Editing a nanobody against ribosomal protein uL24

The target was bacterial large ribosomal subunit protein uL24: MAGIRKNDQVVVIAGRDKGKIGRVLRVFPGEDRVVVEKVSMVKRHTKPSAKNRQGGIIDKESSIHISNVMLLDPKSSERTRIGSKMADGKKIRVARKSGQAIDAKK

The starting nanobody, numbered sequentially along its chain, was: EVQLVESGGGLVQPGRSLTLSCAASGFTLNTYLMGWYRQAPGKQRELVAAINPVRTNYADSVKGRFTISRDNAKNSIYLQMNSLRPEDTALYYCAARDVVERATYWGQGTQVTVSS

The two are predicted to dock like this:
């Protein structure tokens, strides 16, 4: 079951980028894909723009299937499955083994 | 082969600063949870600071005094230690944790001694 959200800390567990750690930049929920910072880099042709006046070829993250990543515990940075618990009447995500809340505390 | 080489240890007076370095080879930094640990005589090895591409964590005893950092171009991590105290005296180890395979690689350590 996916539960990965933008800004989560994840590790790639399969494929050419196995072992890489990065922050989730974007989630495509209907496609079960995510974009992870500095993971699955591809070359893209760019046109001139205000930010890149010459254009050219740049490296850019492409998406990967969400099954290829696991969440890292926000405190220990160990890989973990995602569970849930009730806090203040709301269901929150937790690292399954540690019980550590994945979302930032107030 | 994963190799970690620490440097920068030495004898310093209380209140002074020291920077430790750890040069890594055999992997890129963004594939491991990197950290500094220390072990004083008669004590267990303890985490001082950890870093990966997303987060840093610190032991409570060093927060506000120590800063871990990384330099991907040099494949190195650093520990800036400010306001050193005699209690910081220890052998400091660089560590690389492969969180996928759940394995830890250690350097040989660099001694930091804080005394008058």
């Amino acid at each position: 079951m996916a539960g990965i959200r933008k800004n989560d800390q994840v590790v790639v567990i399969a494929g050419r980028d196995k072992g890489k750690i990065g922050r989730v930049l974007r989630v495509f929920p209907g496609e079960d894909r995510v974009v992870v910072e500095k993971v699955s880099m591809v070359k893209r042709h760019t046109k001139p723009s205000a930010k890149n006046r010459q254009g050219g070829i740049i490296d850019k993250e492409s998406s990967i299937h969400i099954s290829n990543v696991m969440l890292l515990d926000p405190k220990s940075s160990e890989r973990t499955r995602i569970g849930s618990k009730m806090a203040d009447g709301k269901k929150i995500r937790v690292a399954r083994k540690s019980g550590q809340a994945i979302d930032a505390k107030k | 082969e994963v190799q970690l080489v620490e440097s920068g240890g030495g004898l310093v007076q209380p209140g002074r600063s020291l920077t430790l370095s750890c040069a890594a080879s055999g992997f890129t930094l963004n594939t491991y949870l990197m950290g500094w640990y220390r072990q004083a005589p008669g004590k267990q090895r303890e985490l001082v600071a950890a870093i990966n591409p997303v987060r840093t964590n610190y032991a409570d005893s060093v927060k506000g005094r120590f800063t871990i950092s990384r330099d991907n171009a040099k494949n190195s991590i650093y520990l800036q230690m400010n306001s050193l105290r005699p209690e910081d005296t220890a052998l400091y180890y660089c560590a690389a944790r492969d969180v996928v395979e759940r394995a830890t690689y250690w350097g040989q350590g660099t001694q930091v001694t804080v005394s008058s």

All structures and binding effects described here were predicted by computation, and none was measured.

The first design carried p.Thr31Asn in the binder's CDR1 and ranked better than the starting sequence. Both threonine and asparagine rested against target Gly19 and Lys20, so the contacts did not explain the gain. This design became the template, the best sequence so far and the basis for further edits.

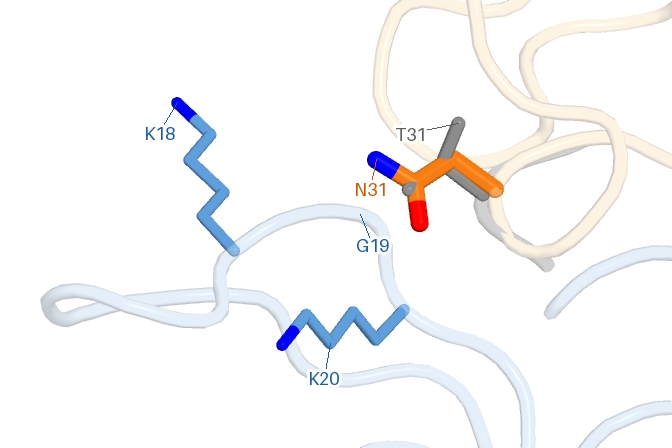
The p.Thr31Asn edit, with the old side chain gray, the new one orange, and target Lys18, Gly19 and Lys20 blue. These views use one predicted model apiece and draw its polar contacts as dashes; only those that persist from model to model count as bonds in the text.

Combining p.Asn57Arg in CDR2 with p.Val99Leu and p.Glu101Arg in CDR3 was disfavored by the calculation. Binder Arg57 kept a hydrogen bond to the backbone of target Lys75. The larger Leu99 lost target Val11 and a backbone hydrogen bond to Arg79, while gaining Ile21 and Glu78. Reversing the charge at position 101 removed a salt bridge to target Lys18. Either CDR3 change could have been costly, and none of the edits was kept.

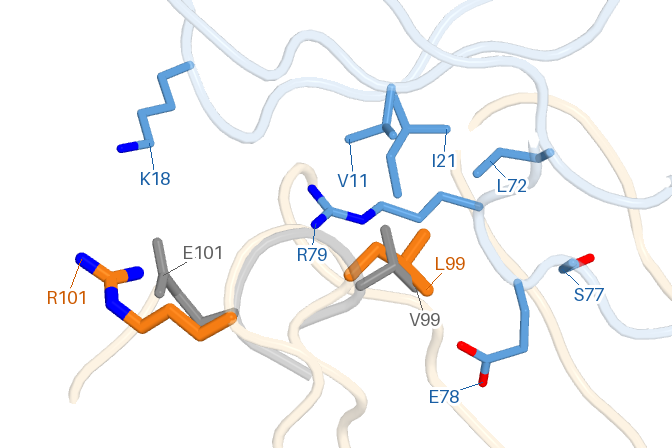
The p.Val99Leu and p.Glu101Arg edits near target Val11, Lys18, Ile21, Leu72, Glu78 and Arg79.

A design with p.Asn52Leu, p.Val54His and p.Arg55Ser, all in CDR2, was superior by the score. Leu52 traded a hydrogen bond to target Gln9 and contact with Ile21 for packing against Gln9, Leu72 and Ser77. His54, whose ring has polar nitrogens, formed hydrogen bonds to target Arg23 and Glu37, as well as a backbone hydrogen bond to Gln9. Ser55 left target Pro74 and hydrogen-bonded to Gln9. The loop plausibly gained from matching leucine to leucine and polar groups to polar partners. All three edits entered the template.

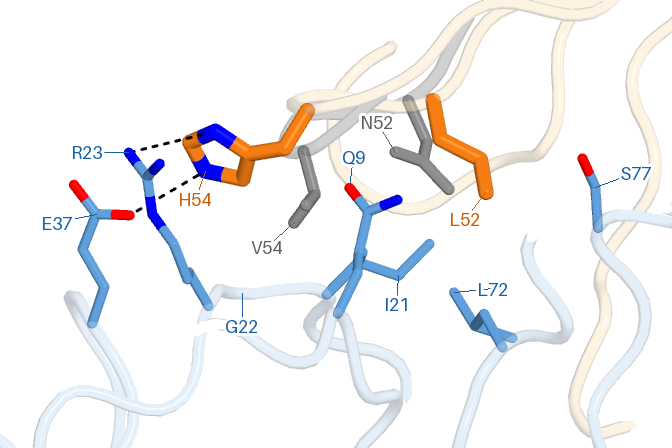
The p.Val54His and p.Asn52Leu edits among target Gln9, Ile21, Arg23, Glu37, Leu72 and Ser77.

With p.Arg97Lys in CDR3, the nanobody was far less likely to bind, by the model. Arg97 had lain against target Glu78 and formed a salt bridge with it, whereas the lysine variant could not be placed reliably on the target. Positive charge alone seemed insufficient, perhaps because lysine lacks the reach and broad hydrogen-bonding group of arginine.

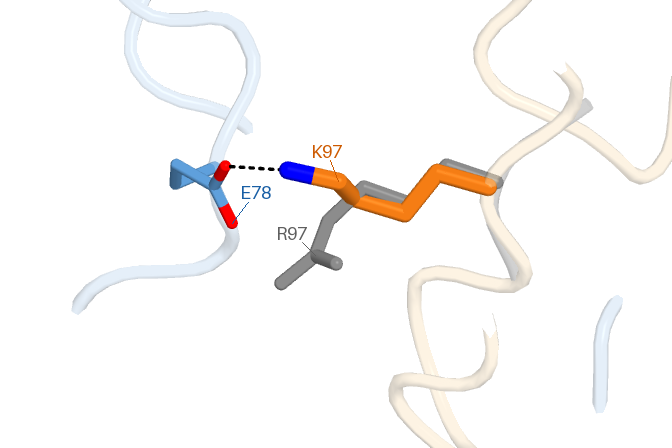
The p.Arg97Lys edit beside target Glu78.

The design bearing p.Asn30Met, p.His54Gln and p.Val100Gln, one edit in each CDR, ranked far worse. In the template, Asn30 only grazed target Ile21, His54 bonded to target Arg23 and Glu37, and Val100 sat against target Val11 and Lys18. No dependable binding geometry emerged for the variant, and the loss could not be assigned to one edit.

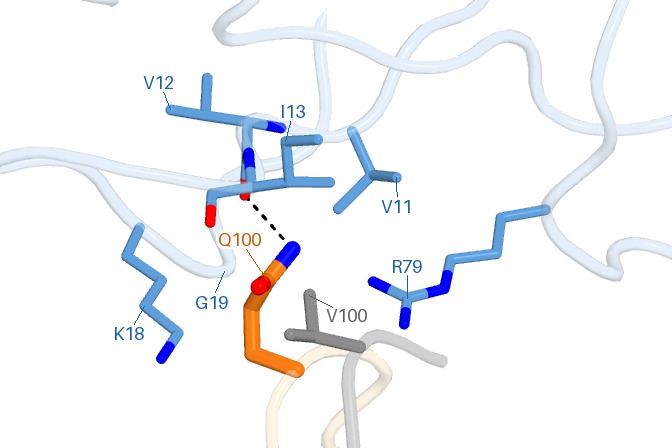
The p.Val100Gln edit near target Val11, Ile13, Lys18 and Arg79.

Pairing p.Leu52Asn with p.His54Ile was strongly disfavored by the calculation. Asn52 touched target Ile21 and hydrogen-bonded to Ser77 but no longer reached Leu72. Ile54 packed along target Gln9, Ile21, Gly22 and Arg23 without histidine's hydrogen bonds. Binder Ser55 also lost its bond to target Gln9. Added nonpolar contact apparently did not make up for the lost polar network.

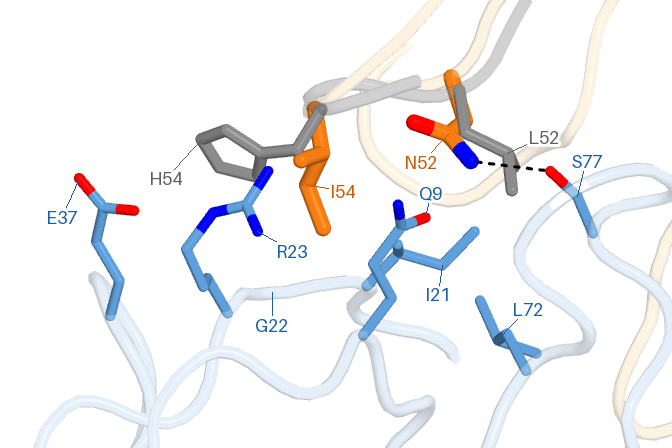
The p.His54Ile and p.Leu52Asn edits among target Gln9, Ile21, Arg23, Glu37, Leu72 and Ser77.

The CDR1 edit p.Leu29Ile gave a design far inferior by the score. Neither isomer made lasting contact with the target, but other contacts shifted. Binder Asn31 left target Gly19 and bonded to the backbone of Ile21, while binder Leu52 and His54 lost their packing on target Ser77 and Gln9, respectively. The effect was presumably indirect, through the seating of the loops.

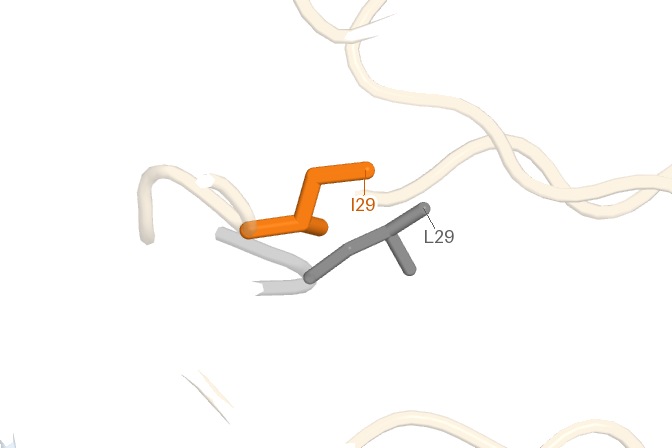
The p.Leu29Ile edit, with no target residue close enough to be drawn.

A design combining p.Leu52Asn, p.Ser55Arg and p.Val99Leu ranked far worse. Asn52 touched only target Ile21, and Arg55 bonded to the target backbone at Asp73 and Pro74. Leu99 kept valine's contacts and added target Glu78. The unedited His54 lost its backbone bond to target Gln9 and its packing on Arg23, which suggested a disturbed CDR2 without singling out an edit.

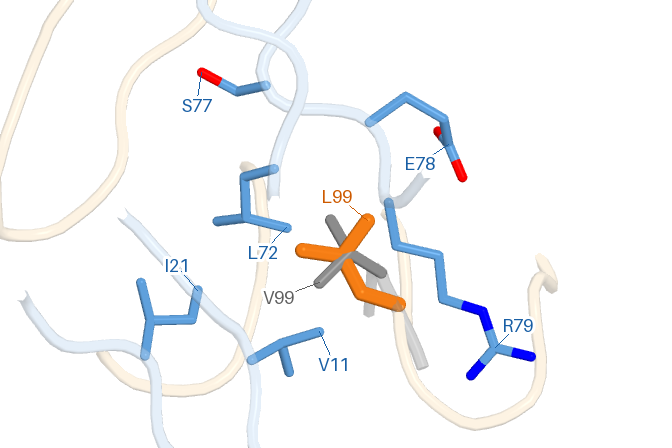
The p.Val99Leu edit near target Val11, Leu72, Glu78 and Arg79.

The edit p.Arg97Ser made the nanobody much less likely to bind, by the model. Serine is short and neutral and could not reproduce the salt bridge to target Glu78. As with lysine, the predicted complex was too uncertain to interpret, again suggesting a need for arginine.

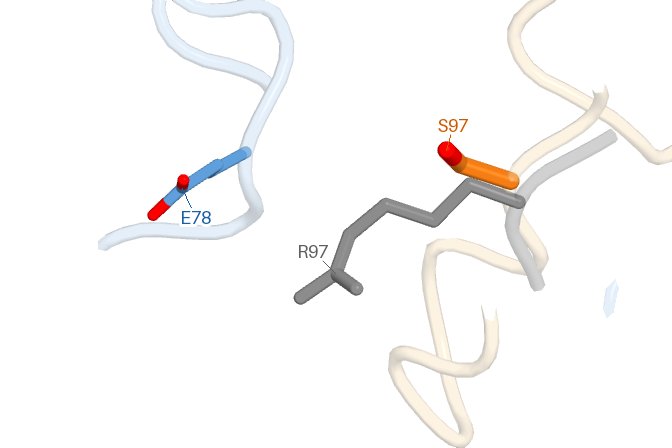
The p.Arg97Ser edit beside target Glu78.

The reversion p.His54Val was far inferior by the score. Valine preserved the backbone hydrogen bond to target Gln9 and the packing on Gln9 and Arg23, but its hydrocarbon side chain could not bond to Arg23 or Glu37. Because this edit stood alone, it showed that His54 mattered in the template, most likely through those hydrogen bonds.

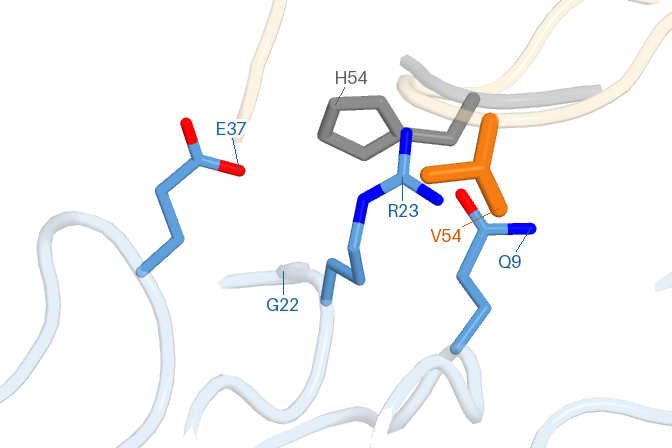
The p.His54Val edit among target Gln9, Gly22, Arg23 and Glu37.

In CDR1, p.Tyr32Met was heavily disfavored by the calculation. Both side chains merely brushed target Ile21, so direct contacts offered no explanation. The aromatic ring may have helped to support the binder's own loops.

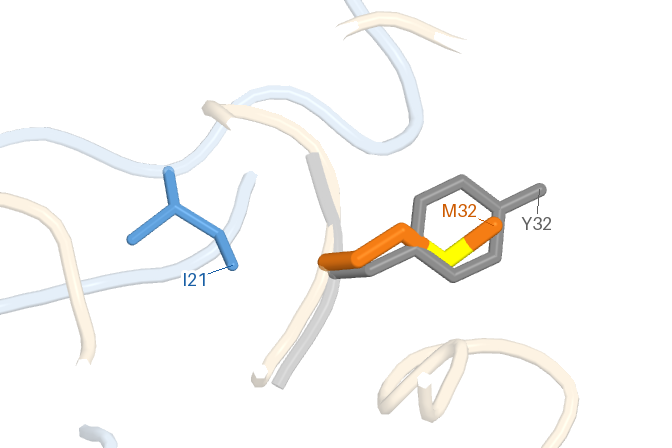
The p.Tyr32Met edit near target Ile21.

The design with p.Val100Glu ranked far worse. Val100 had rested on target Val11 and Lys18 and made a backbone hydrogen bond to Arg79, but the variant had no trustworthy placement. Although a lysine lay nearby, a carboxylate may have been poorly tolerated against the target's nonpolar Val11.

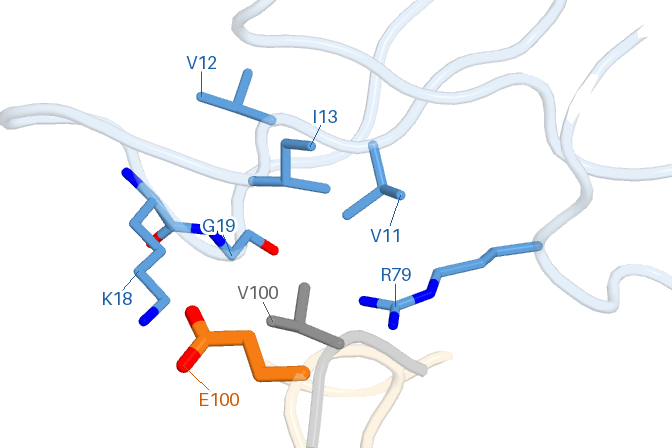
The p.Val100Glu edit near target Val11, Ile13, Lys18 and Arg79.

Together, p.Tyr32Phe and p.Arg97Lys left the nanobody far less likely to bind, by the model. They altered a marginal contact with target Ile21 and the salt bridge to Glu78, and the resulting complex was poorly defined. Since the lysine edit had been very costly alone, little could be learned about phenylalanine.

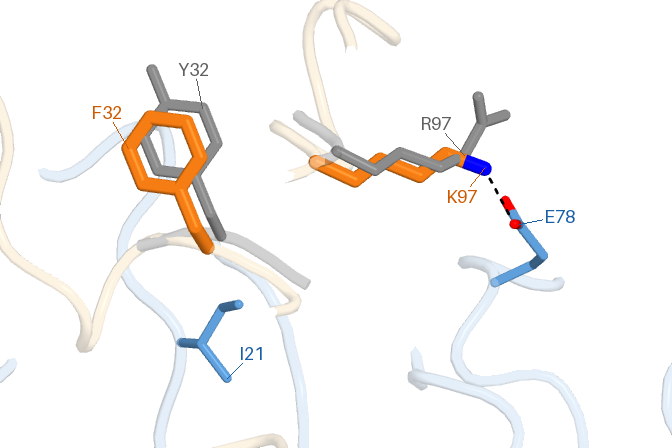
The p.Arg97Lys and p.Tyr32Phe edits with target Ile21 and Glu78.

A design with p.Glu101Gln and p.Ala103Thr in CDR3 ranked about the same as the template and was not adopted. Neutral Gln101 reduced the salt bridge with target Lys18 to a faint touch, and binder Val100 also lost contact with that lysine. Position 103 engaged the target in neither form. The salt bridge therefore appeared dispensable, unless threonine compensated for it.

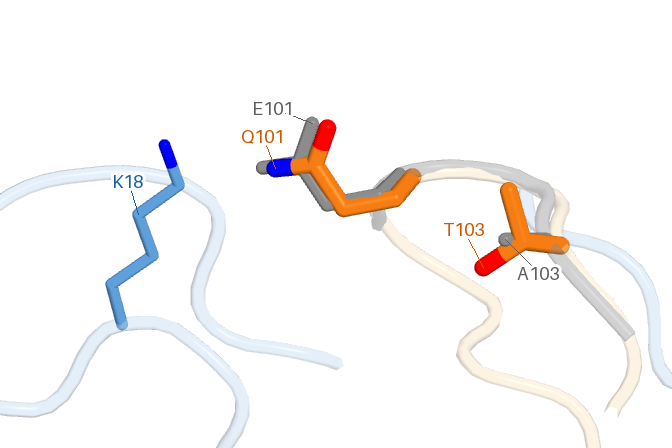
The p.Glu101Gln and p.Ala103Thr edits with target Lys18.

The CDR1 edit p.Asn30His was far inferior by the score. Histidine, like asparagine, only skimmed target Ile21, and the contacts left this large effect unexplained.

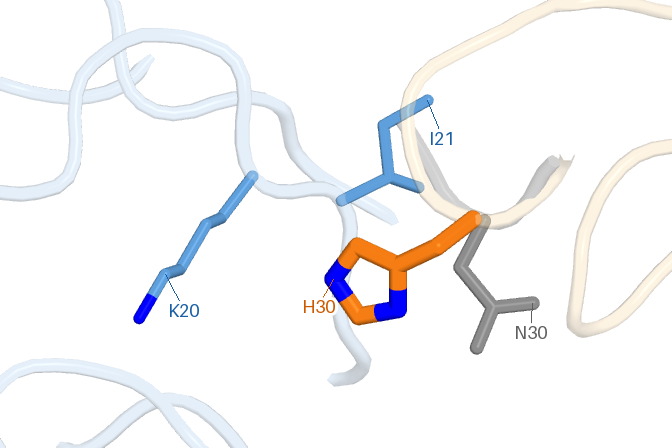
The p.Asn30His edit near target Lys20 and Ile21.

Introducing p.Val100Ser was strongly disfavored by the calculation. A small polar side chain replaced the valine that had lain against target Val11 and Lys18, and no reliable arrangement was found. Taken with the glutamate result, this suggested that the position needed valine's nonpolar, branched shape, whether for packing or for holding the backbone in place.

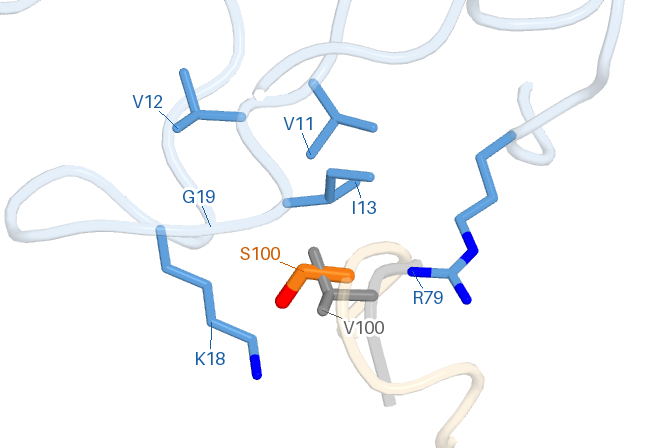
The p.Val100Ser edit near target Val11, Ile13, Lys18 and Arg79.

The design pairing p.Thr28Asp with p.Leu29Ile in CDR1 ranked better and became the template. Neither position had a persistent target contact before or after, so the contacts gave no reason. Because p.Leu29Ile alone had ranked far worse, Asp28 made the difference when Ile29 was present. It might have altered the loop's shape or complemented the target's overall positive charge, but it was never tried alone.

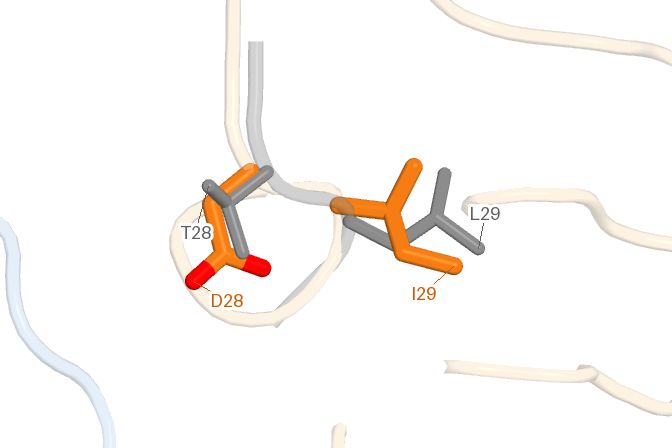
The p.Thr28Asp and p.Leu29Ile edits, with no target residue close enough to be drawn.

With p.Leu52Asn, p.His54Glu and p.Arg97His, the design was far less likely to bind than the new template, by the model. The edits replaced the side chains that met target Leu72, Glu37 and Glu78, respectively, and the variant could not be positioned with confidence. Repulsion between binder Glu54 and target Glu37 was one possible cause, and loss of the arginine salt bridge was another.

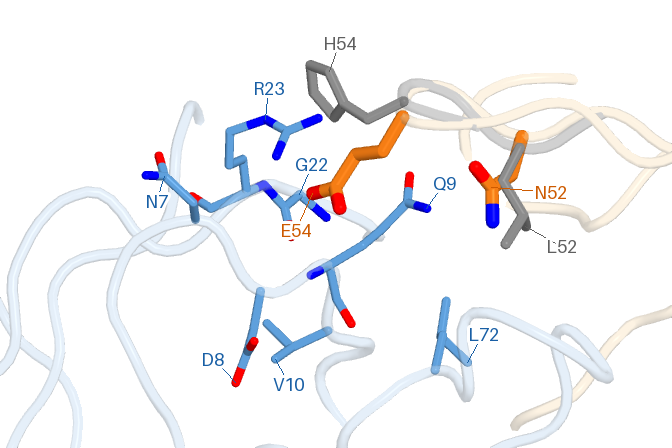
The p.His54Glu and p.Leu52Asn edits, laid onto the earlier design's pose, near target Asp8, Gln9, Arg23 and Leu72.

The edit p.Asn31Arg was about level with the template by the score and was not kept. Arg31 remained against target Gly19 and Lys20 and added a hydrogen bond to the backbone of Lys18. It also brought positive charge close to target Lys20, which may have cancelled any benefit.

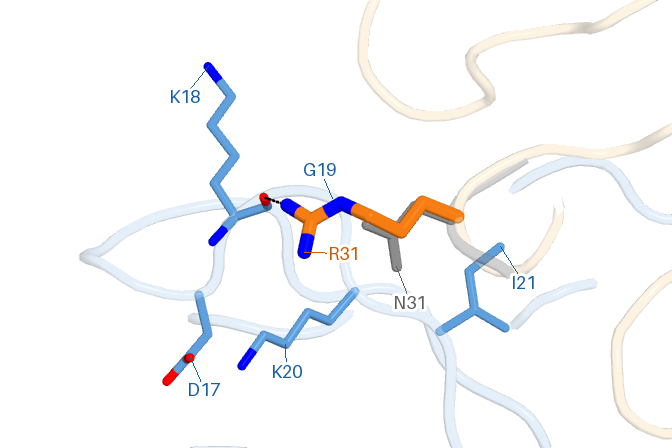
The p.Asn31Arg edit near target Lys18, Gly19 and Lys20.

The best design overall carried p.Thr28Asp, p.Leu29Ile, p.Thr31Asn, p.Asn52Leu, p.Val54His and p.Arg55Ser. It ranked far better than the starting nanobody, and its interface was predicted with confidence.

Its sequence was: EVQLVESGGGLVQPGRSLTLSCAASGFDINNYLMGWYRQAPGKQRELVAAILPHSTNYADSVKGRFTISRDNAKNSIYLQMNSLRPEDTALYYCAARDVVERATYWGQGTQVTVSS

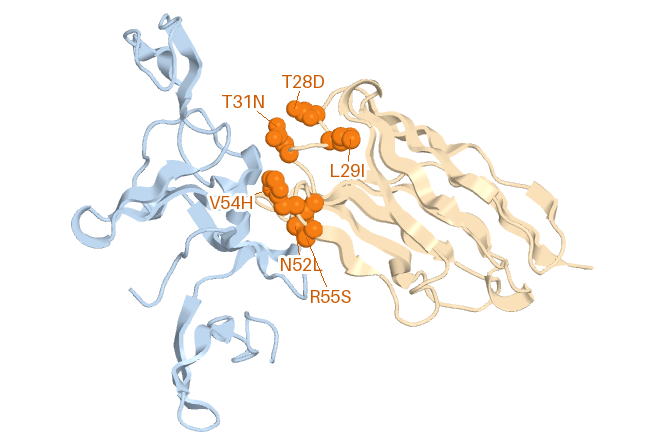
The whole final complex, with the target pale blue, the binder pale orange and the side chains that differ from the start as orange spheres.

Against this target, the predictions favored an interface carried mainly by CDR2 and CDR3. Single edits gave the clearest support for arginine at binder position 97, paired with target Glu78, for hydrogen-bonding histidine at 54, beside target Arg23 and Glu37, and for nonpolar valine at 100, which kept a backbone hydrogen bond to target Arg79. Leu52 against target Leu72, Ser55 bonded to target Gln9, and Val99 against target Val11 and Leu72 also belonged to the favored arrangement, although these positions were edited only in combinations. In CDR1, the predictions preferred asparagine to threonine at 31, tolerated arginine there, and favored Ile29 when Asp28 accompanied it.

The changes to avoid, by the model, were replacing Arg97, even with lysine, putting an aliphatic side chain at 54, and putting a polar or charged one at 100. Position 101 accepted neutral glutamine in one combination, whereas the design with arginine there ranked worse. Binder Asn30 and Tyr32 were also best retained, since the edits tried there carried large predicted costs even though both residues scarcely met the target.